The target was a secreted protein, possibly represented by just one of its domains.

Target sequence: MRMRRSLAAGLGAVTLLLALPASPASAADGEFRYRYVGTGGINLNGRLTDPESGVCIDIPETEGNNFPALAPQNLTDSAATVFLEAHCDGDVFFVMPPGRRLGDRLRFRSVVFS

Starting nanobody, numbered sequentially along the chain: QVKLQQSGGGLVQPGGSLRLSCAASESIFGILLAGWYRQAPGNQRELVATIDRPGDIYYADSVKGRFTISRDNAKNTVYLQMNNLEPGDTAVYYCNLIRRVGRSKIPQYWGQGTQVTVSS

Predicted structure:
Amino acid sequence: MRMRRSLAAGLGAVTLLLALPASPASAADGEFRYRYVGTGGINLNGRLTDPESGVCIDIPETEGNNFPALAPQNLTDSAATVFLEAHCDGDVFFVMPPGRRLGDRLRFRSVVFS
Amino acid sequence: QVKLQQSGGGLVQPGGSLRLSCAASESIFGILLAGWYRQAPGNQRELVATIDRPGDIYYADSVKGRFTISRDNAKNTVYLQMNNLEPGDTAVYYCNLIRRVGRSKIPQYWGQGTQVTVSS
Repeated sequence: MRMRRSLAAGLGAVTLLLALPASPASAADGEFRYRYVGTGGINLNGRLTDPESGVCIDIPETEGNNFPALAPQNLTDSAATVFLEAHCDGDVFFVMPPGRRLGDRLRFRSVVFS
Repeated sequence: QVKLQQSGGGLVQPGGSLRLSCAASESIFGILLAGWYRQAPGNQRELVATIDRPGDIYYADSVKGRFTISRDNAKNTVYLQMNNLEPGDTAVYYCNLIRRVGRSKIPQYWGQGTQVTVSS
């Protein structure tokens, strides 16, 4: 039987936990929101929750012959780099710091988070 | 694959300056984005500054006017010059690079962290 080890905090004042190097988060914390064109040409809301960092994410509703997404909002704790092209291809991109919102004129098909 | 080695932190009094360095083991010519994050104990990680491939720069409001991000492609190094430091700047600082190495291959790399402590 494996016992879960509780940290014994009996001598709290002297136990300086040196800040261990934080492992880089494998995911951005928060939401990345956007609008996309749904069936019938209407704009719908989409989101990525706690998206994986360091990998290119294709916006799922823009796959194939669908229109690009628009109006991104970066409500995560990490920079988001949005690309016009799928697969984070091409040189048309825009860097969105945390809290940045962009309007309907920005079009994109993919994103990578720091 | 790419290793980031950070240096330049330490203990400083309020109003002082430090320069953080983040040296990459390979060329940074093809980076998409370089950034500095910081994390104080008990807090979420905070983006401090970024510089992208064309050279566009972002600073968090809390550091604007006091911190300067830069890069030296010949030395494969990204810097954060921190002036007029305040106790609220105390944190572990992490550098981050994102590169494109191929179609859909956008790896990112993190430095090991550098402690900055601002206290009187």

All structures and outcomes here came from a computer model's reading of the interface, and none was measured in a laboratory.

The first mutant changed the binder's Arg103 to His in CDR3. The arginine had rested against the target's His87 and formed a salt bridge with Asp89. The predicted effect was strongly negative, and the model could no longer place the nanobody reliably. Histidine is shorter and mostly uncharged, but without a dependable structure the cause remained unclear.

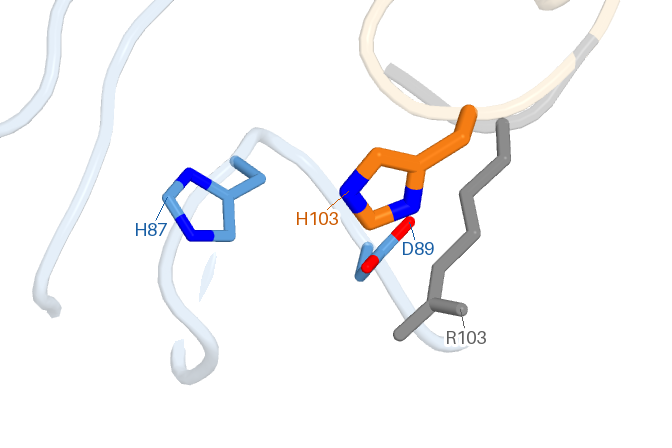
Arg103 to His near His87 and Asp89, with the old side chain gray, the new one orange and target residues blue. Throughout, dashed lines are the polar contacts of just the one model drawn; some don't hold up in repeat predictions, and the text doesn't count them.

Arg103 to Lys offered the same two target residues a different positive side chain. The calculation rated it level with the starting design, which remained the incumbent. Lysine kept the contact with His87 but made no salt bridge, so losing that bridge was unlikely to explain the histidine result.

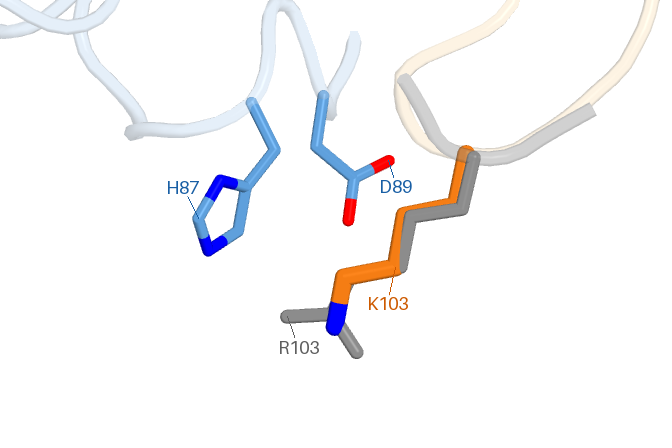
Arg103 to Lys beside the target's His87 and Asp89.

Ile98 to Leu altered a CDR3 residue that lay against the target's Ser114. This mutation was expected to enhance affinity and was carried forward. Leucine met the target's Val112 instead. It branches farther from the backbone than isoleucine, which probably helped it reach this hydrophobic strand residue.

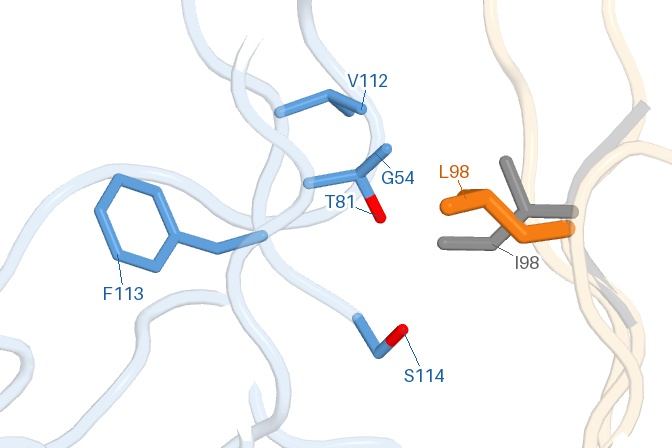
Ile98 to Leu with the target's Thr81, Val112 and Ser114.

In CDR1, Leu32 to Ile changed a side chain packed against the target's Phe83 and Phe93. The predicted effect was neutral, and leucine stayed. Isoleucine touched both rings, while the binder's Ile106 also reached Phe83. This aromatic patch seemed to accept either hydrophobic shape.

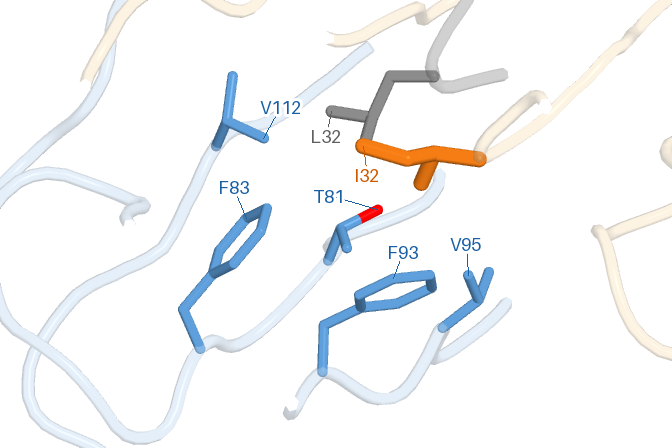
Leu32 to Ile beside the target's Phe83 and Phe93.

The next mutant combined Arg53 to Ala with Pro54 to Phe in CDR2. The arginine had formed a salt bridge with the target's Asp91, and the proline only grazed Phe93 in the incumbent. The calculation favored the pair, and both were kept. Phe54 packed against the target's Phe93, which Ala53 merely brushed. Elsewhere, the binder's Arg103 lost its bridge to Asp89 but gained a hydrogen bond to His87. Contact between the aromatic rings plausibly outweighed the lost charge pairs, though neither mutation was tested alone.

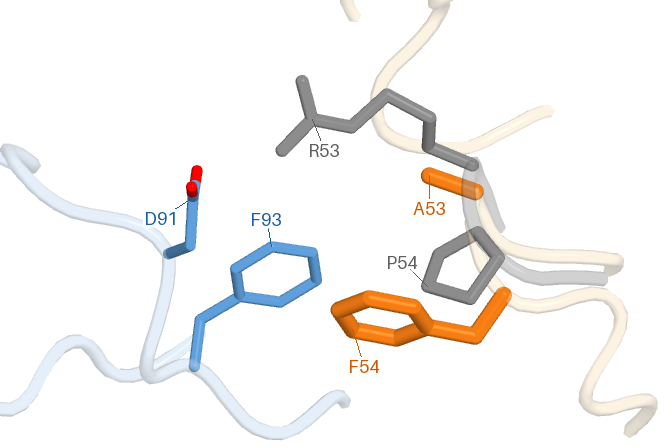
Arg53 to Ala and Pro54 to Phe near the target's Asp91 and Phe93.

Ile106 to Val and Pro107 to Lys came together in CDR3, where the isoleucine had contacted the target's Cys88 and Val112 and the proline had skimmed Gly54. Their predicted effect was positive, making this mutant the incumbent. Val106 retained only Val112, and Lys107 hardly touched the target. The binder's Ser104 gained a hydrogen bond to Asp89 and its Asp52 reached Val95, while some contacts with the target's His87 disappeared. Replacing a rigid proline may have let the loop settle differently.

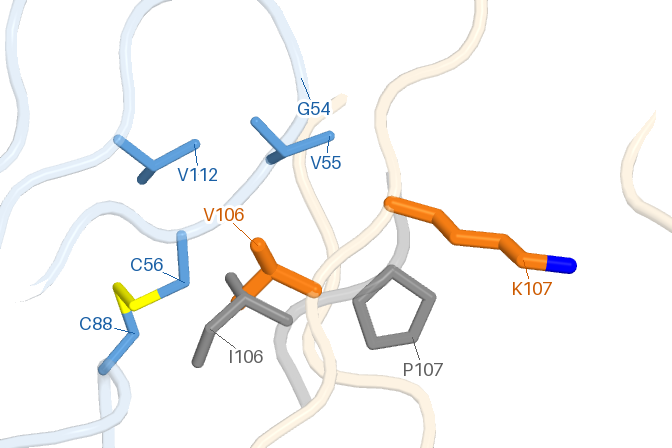
Ile106 to Val and Pro107 to Lys with the target's Gly54, Cys88 and Val112.

Phe54 to Ala and Tyr58 to Glu replaced CDR2 rings that sat on the target's Phe93 and Pro97, respectively. The mutant was expected to reduce affinity sharply. Ala54 made no lasting contact, whereas Glu58 stayed on Pro97 and formed a salt bridge with the target's Arg100. The new charge pair apparently could not make up for the lost aromatic surface.

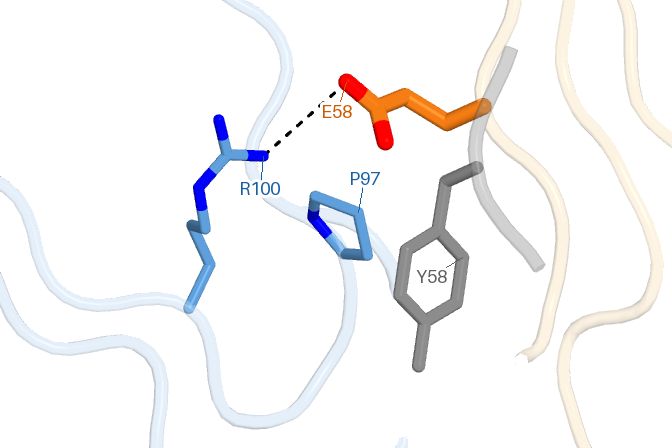
Tyr58 to Glu beside the target's Pro97 and Arg100.

Asn96 to Met was paired with Val106 to Asp in CDR3. The asparagine had been just within reach of the target's Ser114, and the valine leaned on Val112. The calculation strongly disfavored this mutant and gave no trustworthy binding arrangement. Pressing a carboxylate against a hydrophobic patch was a likely cost, although the methionine could also have contributed.

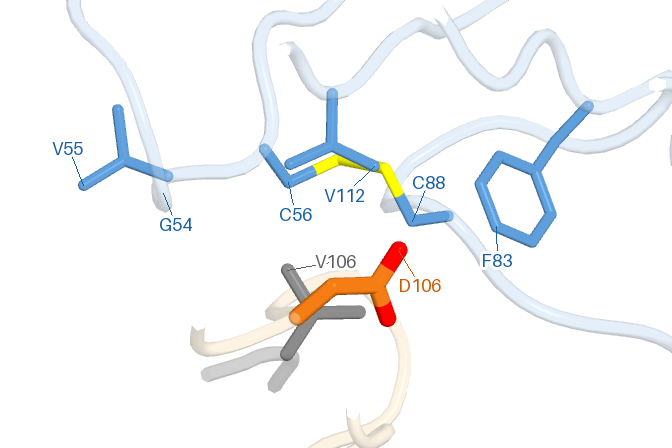
Val106 to Asp, overlaid on the incumbent's pose, near the target's Phe83, Cys88 and Val112.

Phe54 to Tyr and Arg103 to Tyr changed one binder residue packed on the target's Phe93 and another that by then scarcely reached Asp89. Predicted affinity was essentially unchanged, so neither was adopted. Tyr54 preserved the ring contact and added a hydrogen bond to the backbone of the target's Asp91, while Tyr103 stayed peripheral. Either ring seemed adequate at 54, and a positive charge at 103 appeared dispensable in this background.

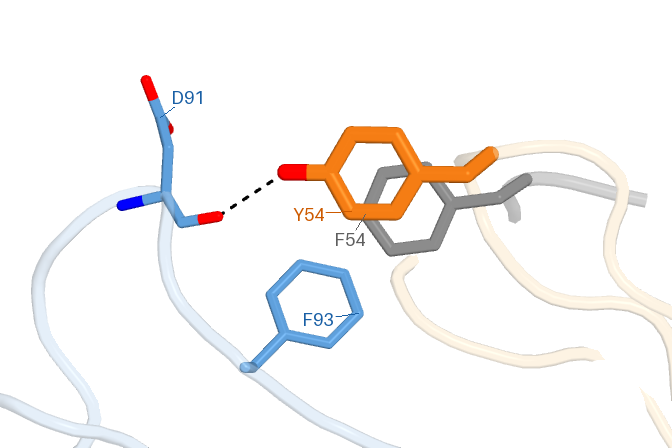
Phe54 to Tyr with the target's Asp91 and Phe93.

Tyr58 to Arg and Leu98 to Pro altered the binder's contacts with the target's Pro97 and Val112. A large negative effect was predicted, with the nanobody's placement left uncertain. Arginine may have been repelled by the target's nearby Arg100, and proline may have distorted the base of CDR3. The two explanations could not be separated.

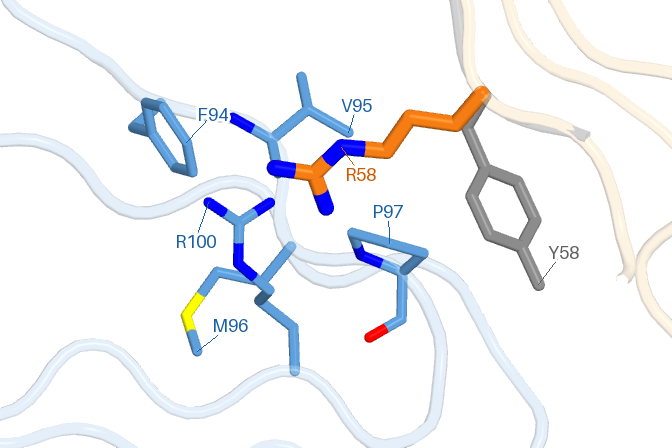
Tyr58 to Arg, overlaid on the incumbent's pose, near the target's Pro97 and Arg100.

Val106 to Ile restored the original side chain where the binder's valine touched the target's Val112. The calculation showed no preference, and valine remained. Isoleucine contacted the target's Cys88 instead, and the binder's Trp110 lost touch with Pro24. Because this reversal cost nothing evident, the earlier gain probably owed more to Pro107 to Lys than to the valine.

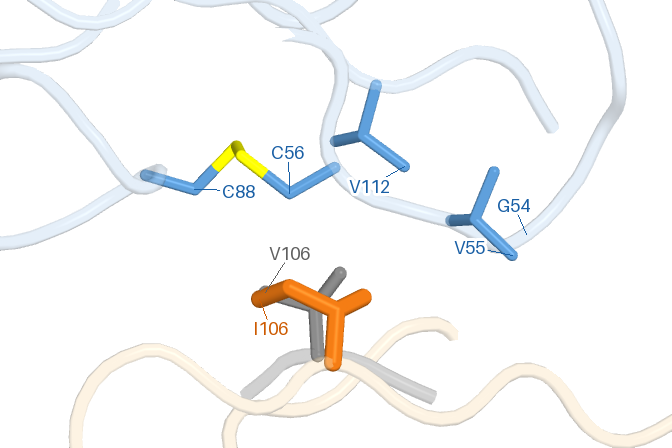
Val106 to Ile beside the target's Cys88 and Val112.

Leu33 to Pro in CDR1 was combined with Leu98 to Ile. The leucines had rested on the target's Val95 and Val112, respectively. This pair was expected to reduce affinity greatly, and the model settled on no reliable complex. Isoleucine had already ranked below leucine at 98, and proline may have added backbone strain in CDR1.

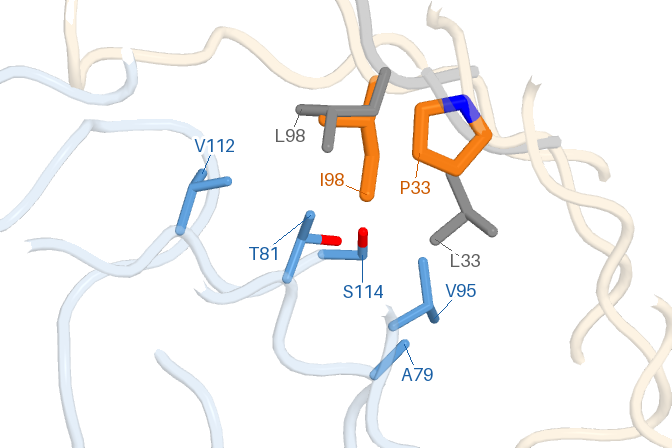
Leu33 to Pro and Leu98 to Ile, overlaid on the incumbent's pose, near the target's Val95, Val112 and Ser114.

Leu33 to Val came with Gln108 to Leu in CDR3. The leucine had contacted the target's Val95, and the glutamine lay across Gly54 and Ser114. The predicted effect was large and positive, and both mutations entered the incumbent. Val33 held on to Val95, while Leu108 covered the target's Ser53 as well as Gly54 and Ser114. The binder's Tyr37 and Asn96 gained hydrogen bonds to the Ser114 backbone as its Arg45 lost one, and its Leu98 also reached that serine. A closer fit around the end of the target chain was a plausible reason, though the credit belonged to the pair.

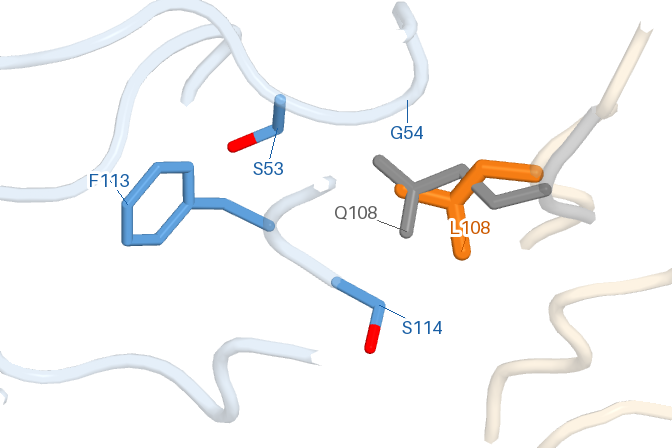
Gln108 to Leu with the target's Ser53, Gly54 and Ser114.

Tyr58 to Leu and Leu108 to Tyr exchanged side chain types between the binder's contact with the target's Pro97 and its contact with Ser53, Gly54 and Ser114. The exchange was heavily disfavored by the calculation. Leu58 still met Pro97, but Tyr108 moved onto the target's Val112, Phe113 and Ser114, and the nanobody shifted. The binder's Tyr37 lost its hydrogen bonds to the backbones of Ala79 and Ser114. The ring at 108 may have been too bulky, although the change at 58 could have shared the blame.

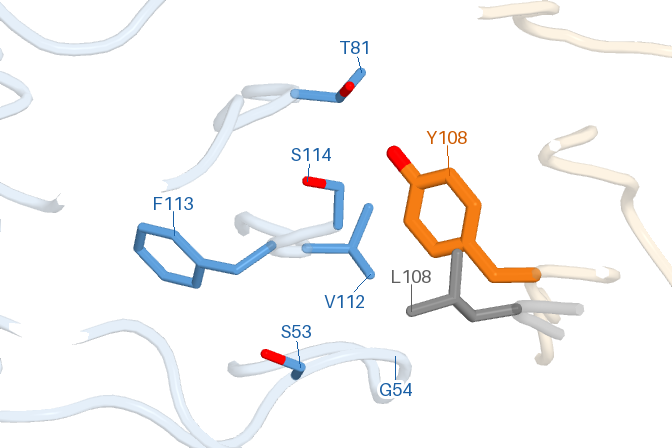
Leu108 to Tyr among the target's Ser53, Gly54, Val112, Phe113 and Ser114.

Val33 to Pro was tested with Ser104 to Ala. The binder's valine had touched the target's Val95, while its serine lay against His87 and hydrogen-bonded to Asp89 through both backbone and side chain. The mutant was expected to reduce affinity. Pro33 still reached Val95, and Ala104 kept the His87 contact and the backbone bond. The missing hydroxyl bond to Asp89 was a likely cost, with proline's rigidity another possibility.

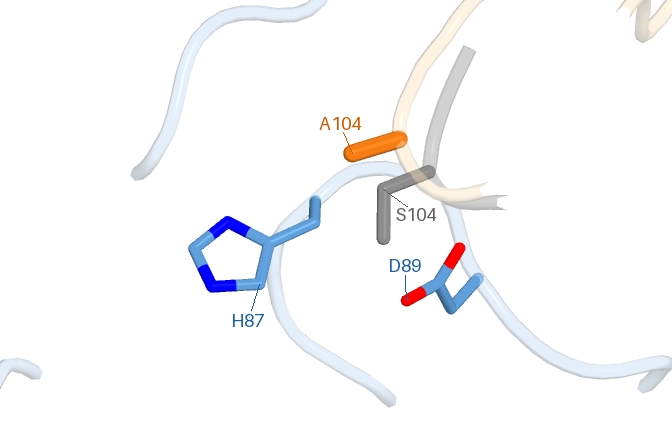
Ser104 to Ala beside the target's His87 and Asp89.

Leu98 to Ala shortened the binder side chain that spanned the target's Val112 and Ser114. On its own, it had a strongly negative predicted effect. Alanine only brushed Ser114, and the binder's Tyr37 lost its contacts with the target's Ser78 and Ser114. Leucine therefore seemed both to fill a hydrophobic space and to support the neighboring framework contacts.

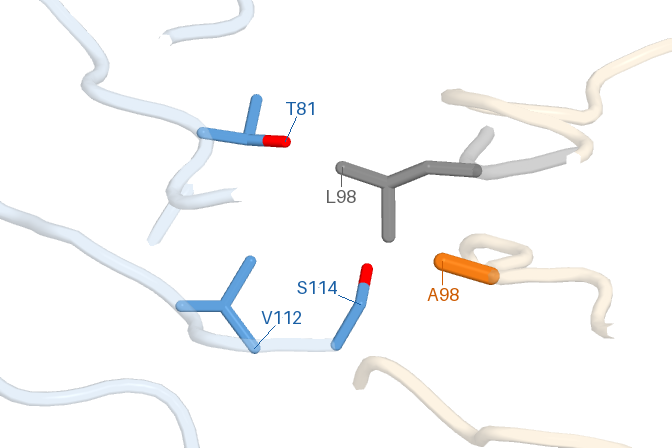
Leu98 to Ala with the target's Thr81, Val112 and Ser114.

Leu32 to Ile returned alongside Val106 to Leu, at binder positions facing the target's Phe83 and Phe93, and Val112, respectively. The calculation neither favored nor disfavored the pair, so the incumbent stood. Ile32 kept both rings, and Leu106 touched the target's Cys88 as well as Val112. Both positions again appeared tolerant of similar aliphatic side chains.

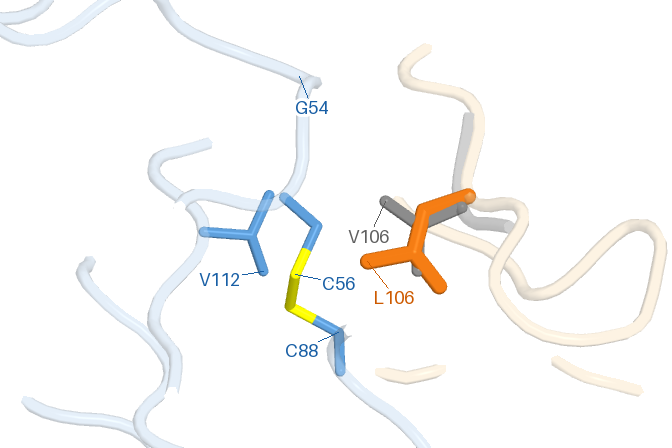
Val106 to Leu near the target's Cys88 and Val112.

The best design overall was the mutant that introduced Val33 and Leu108, which also carried Ala53, Phe54, Leu98, Val106 and Lys107. The calculation favored it by a wide margin over the start and modelled its interface with confidence.

Final sequence: QVKLQQSGGGLVQPGGSLRLSCAASESIFGILVAGWYRQAPGNQRELVATIDAFGDIYYADSVKGRFTISRDNAKNTVYLQMNNLEPGDTAVYYCNLLRRVGRSKVKLYWGQGTQVTVSS

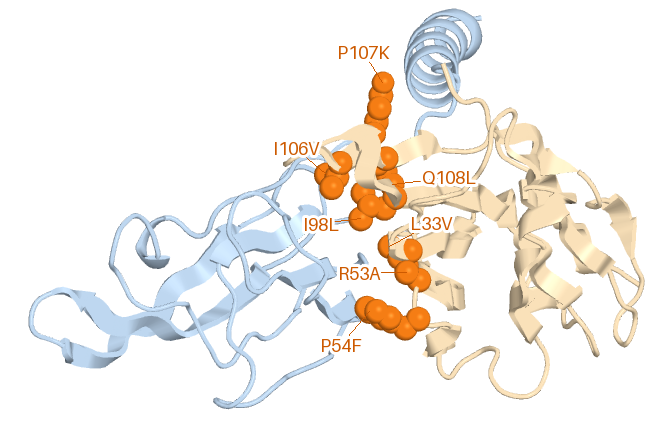
The final complex, with the target pale blue, the binder pale orange and side chains that differ from the start as orange spheres.

Overall, the predictions favored hydrophobic coverage of the target's strands. The best-supported choice was leucine at binder position 98, against the target's Val112 and Ser114. The preferred designs also had an aromatic ring at 54 against Phe93, valine at 33 against Val95, and leucine at 108 over Ser53, Gly54 and Ser114. Leucine or isoleucine served at 32 against Phe83 and Phe93, and valine, isoleucine or leucine served at 106 near Val112 and Cys88. Every mutant that replaced the binder's Tyr58 on Pro97 was disfavored, though each carried a second mutation.

Around this core, the favored design made hydrogen bonds from Tyr37 and Asn96 to the target's backbone, from Ser104 to the target's Asp89, and from its own Arg100 to the backbone of Cys88 and Gly90. Salt bridges from binder positions 53 and 103 appeared expendable. The calculation argued directly against alanine at 98 and histidine at 103. On the weaker evidence of paired mutations, it also argued against proline at 33 or 98, alanine at 54 or 104, aspartate at 106 and a bulky ring at 108.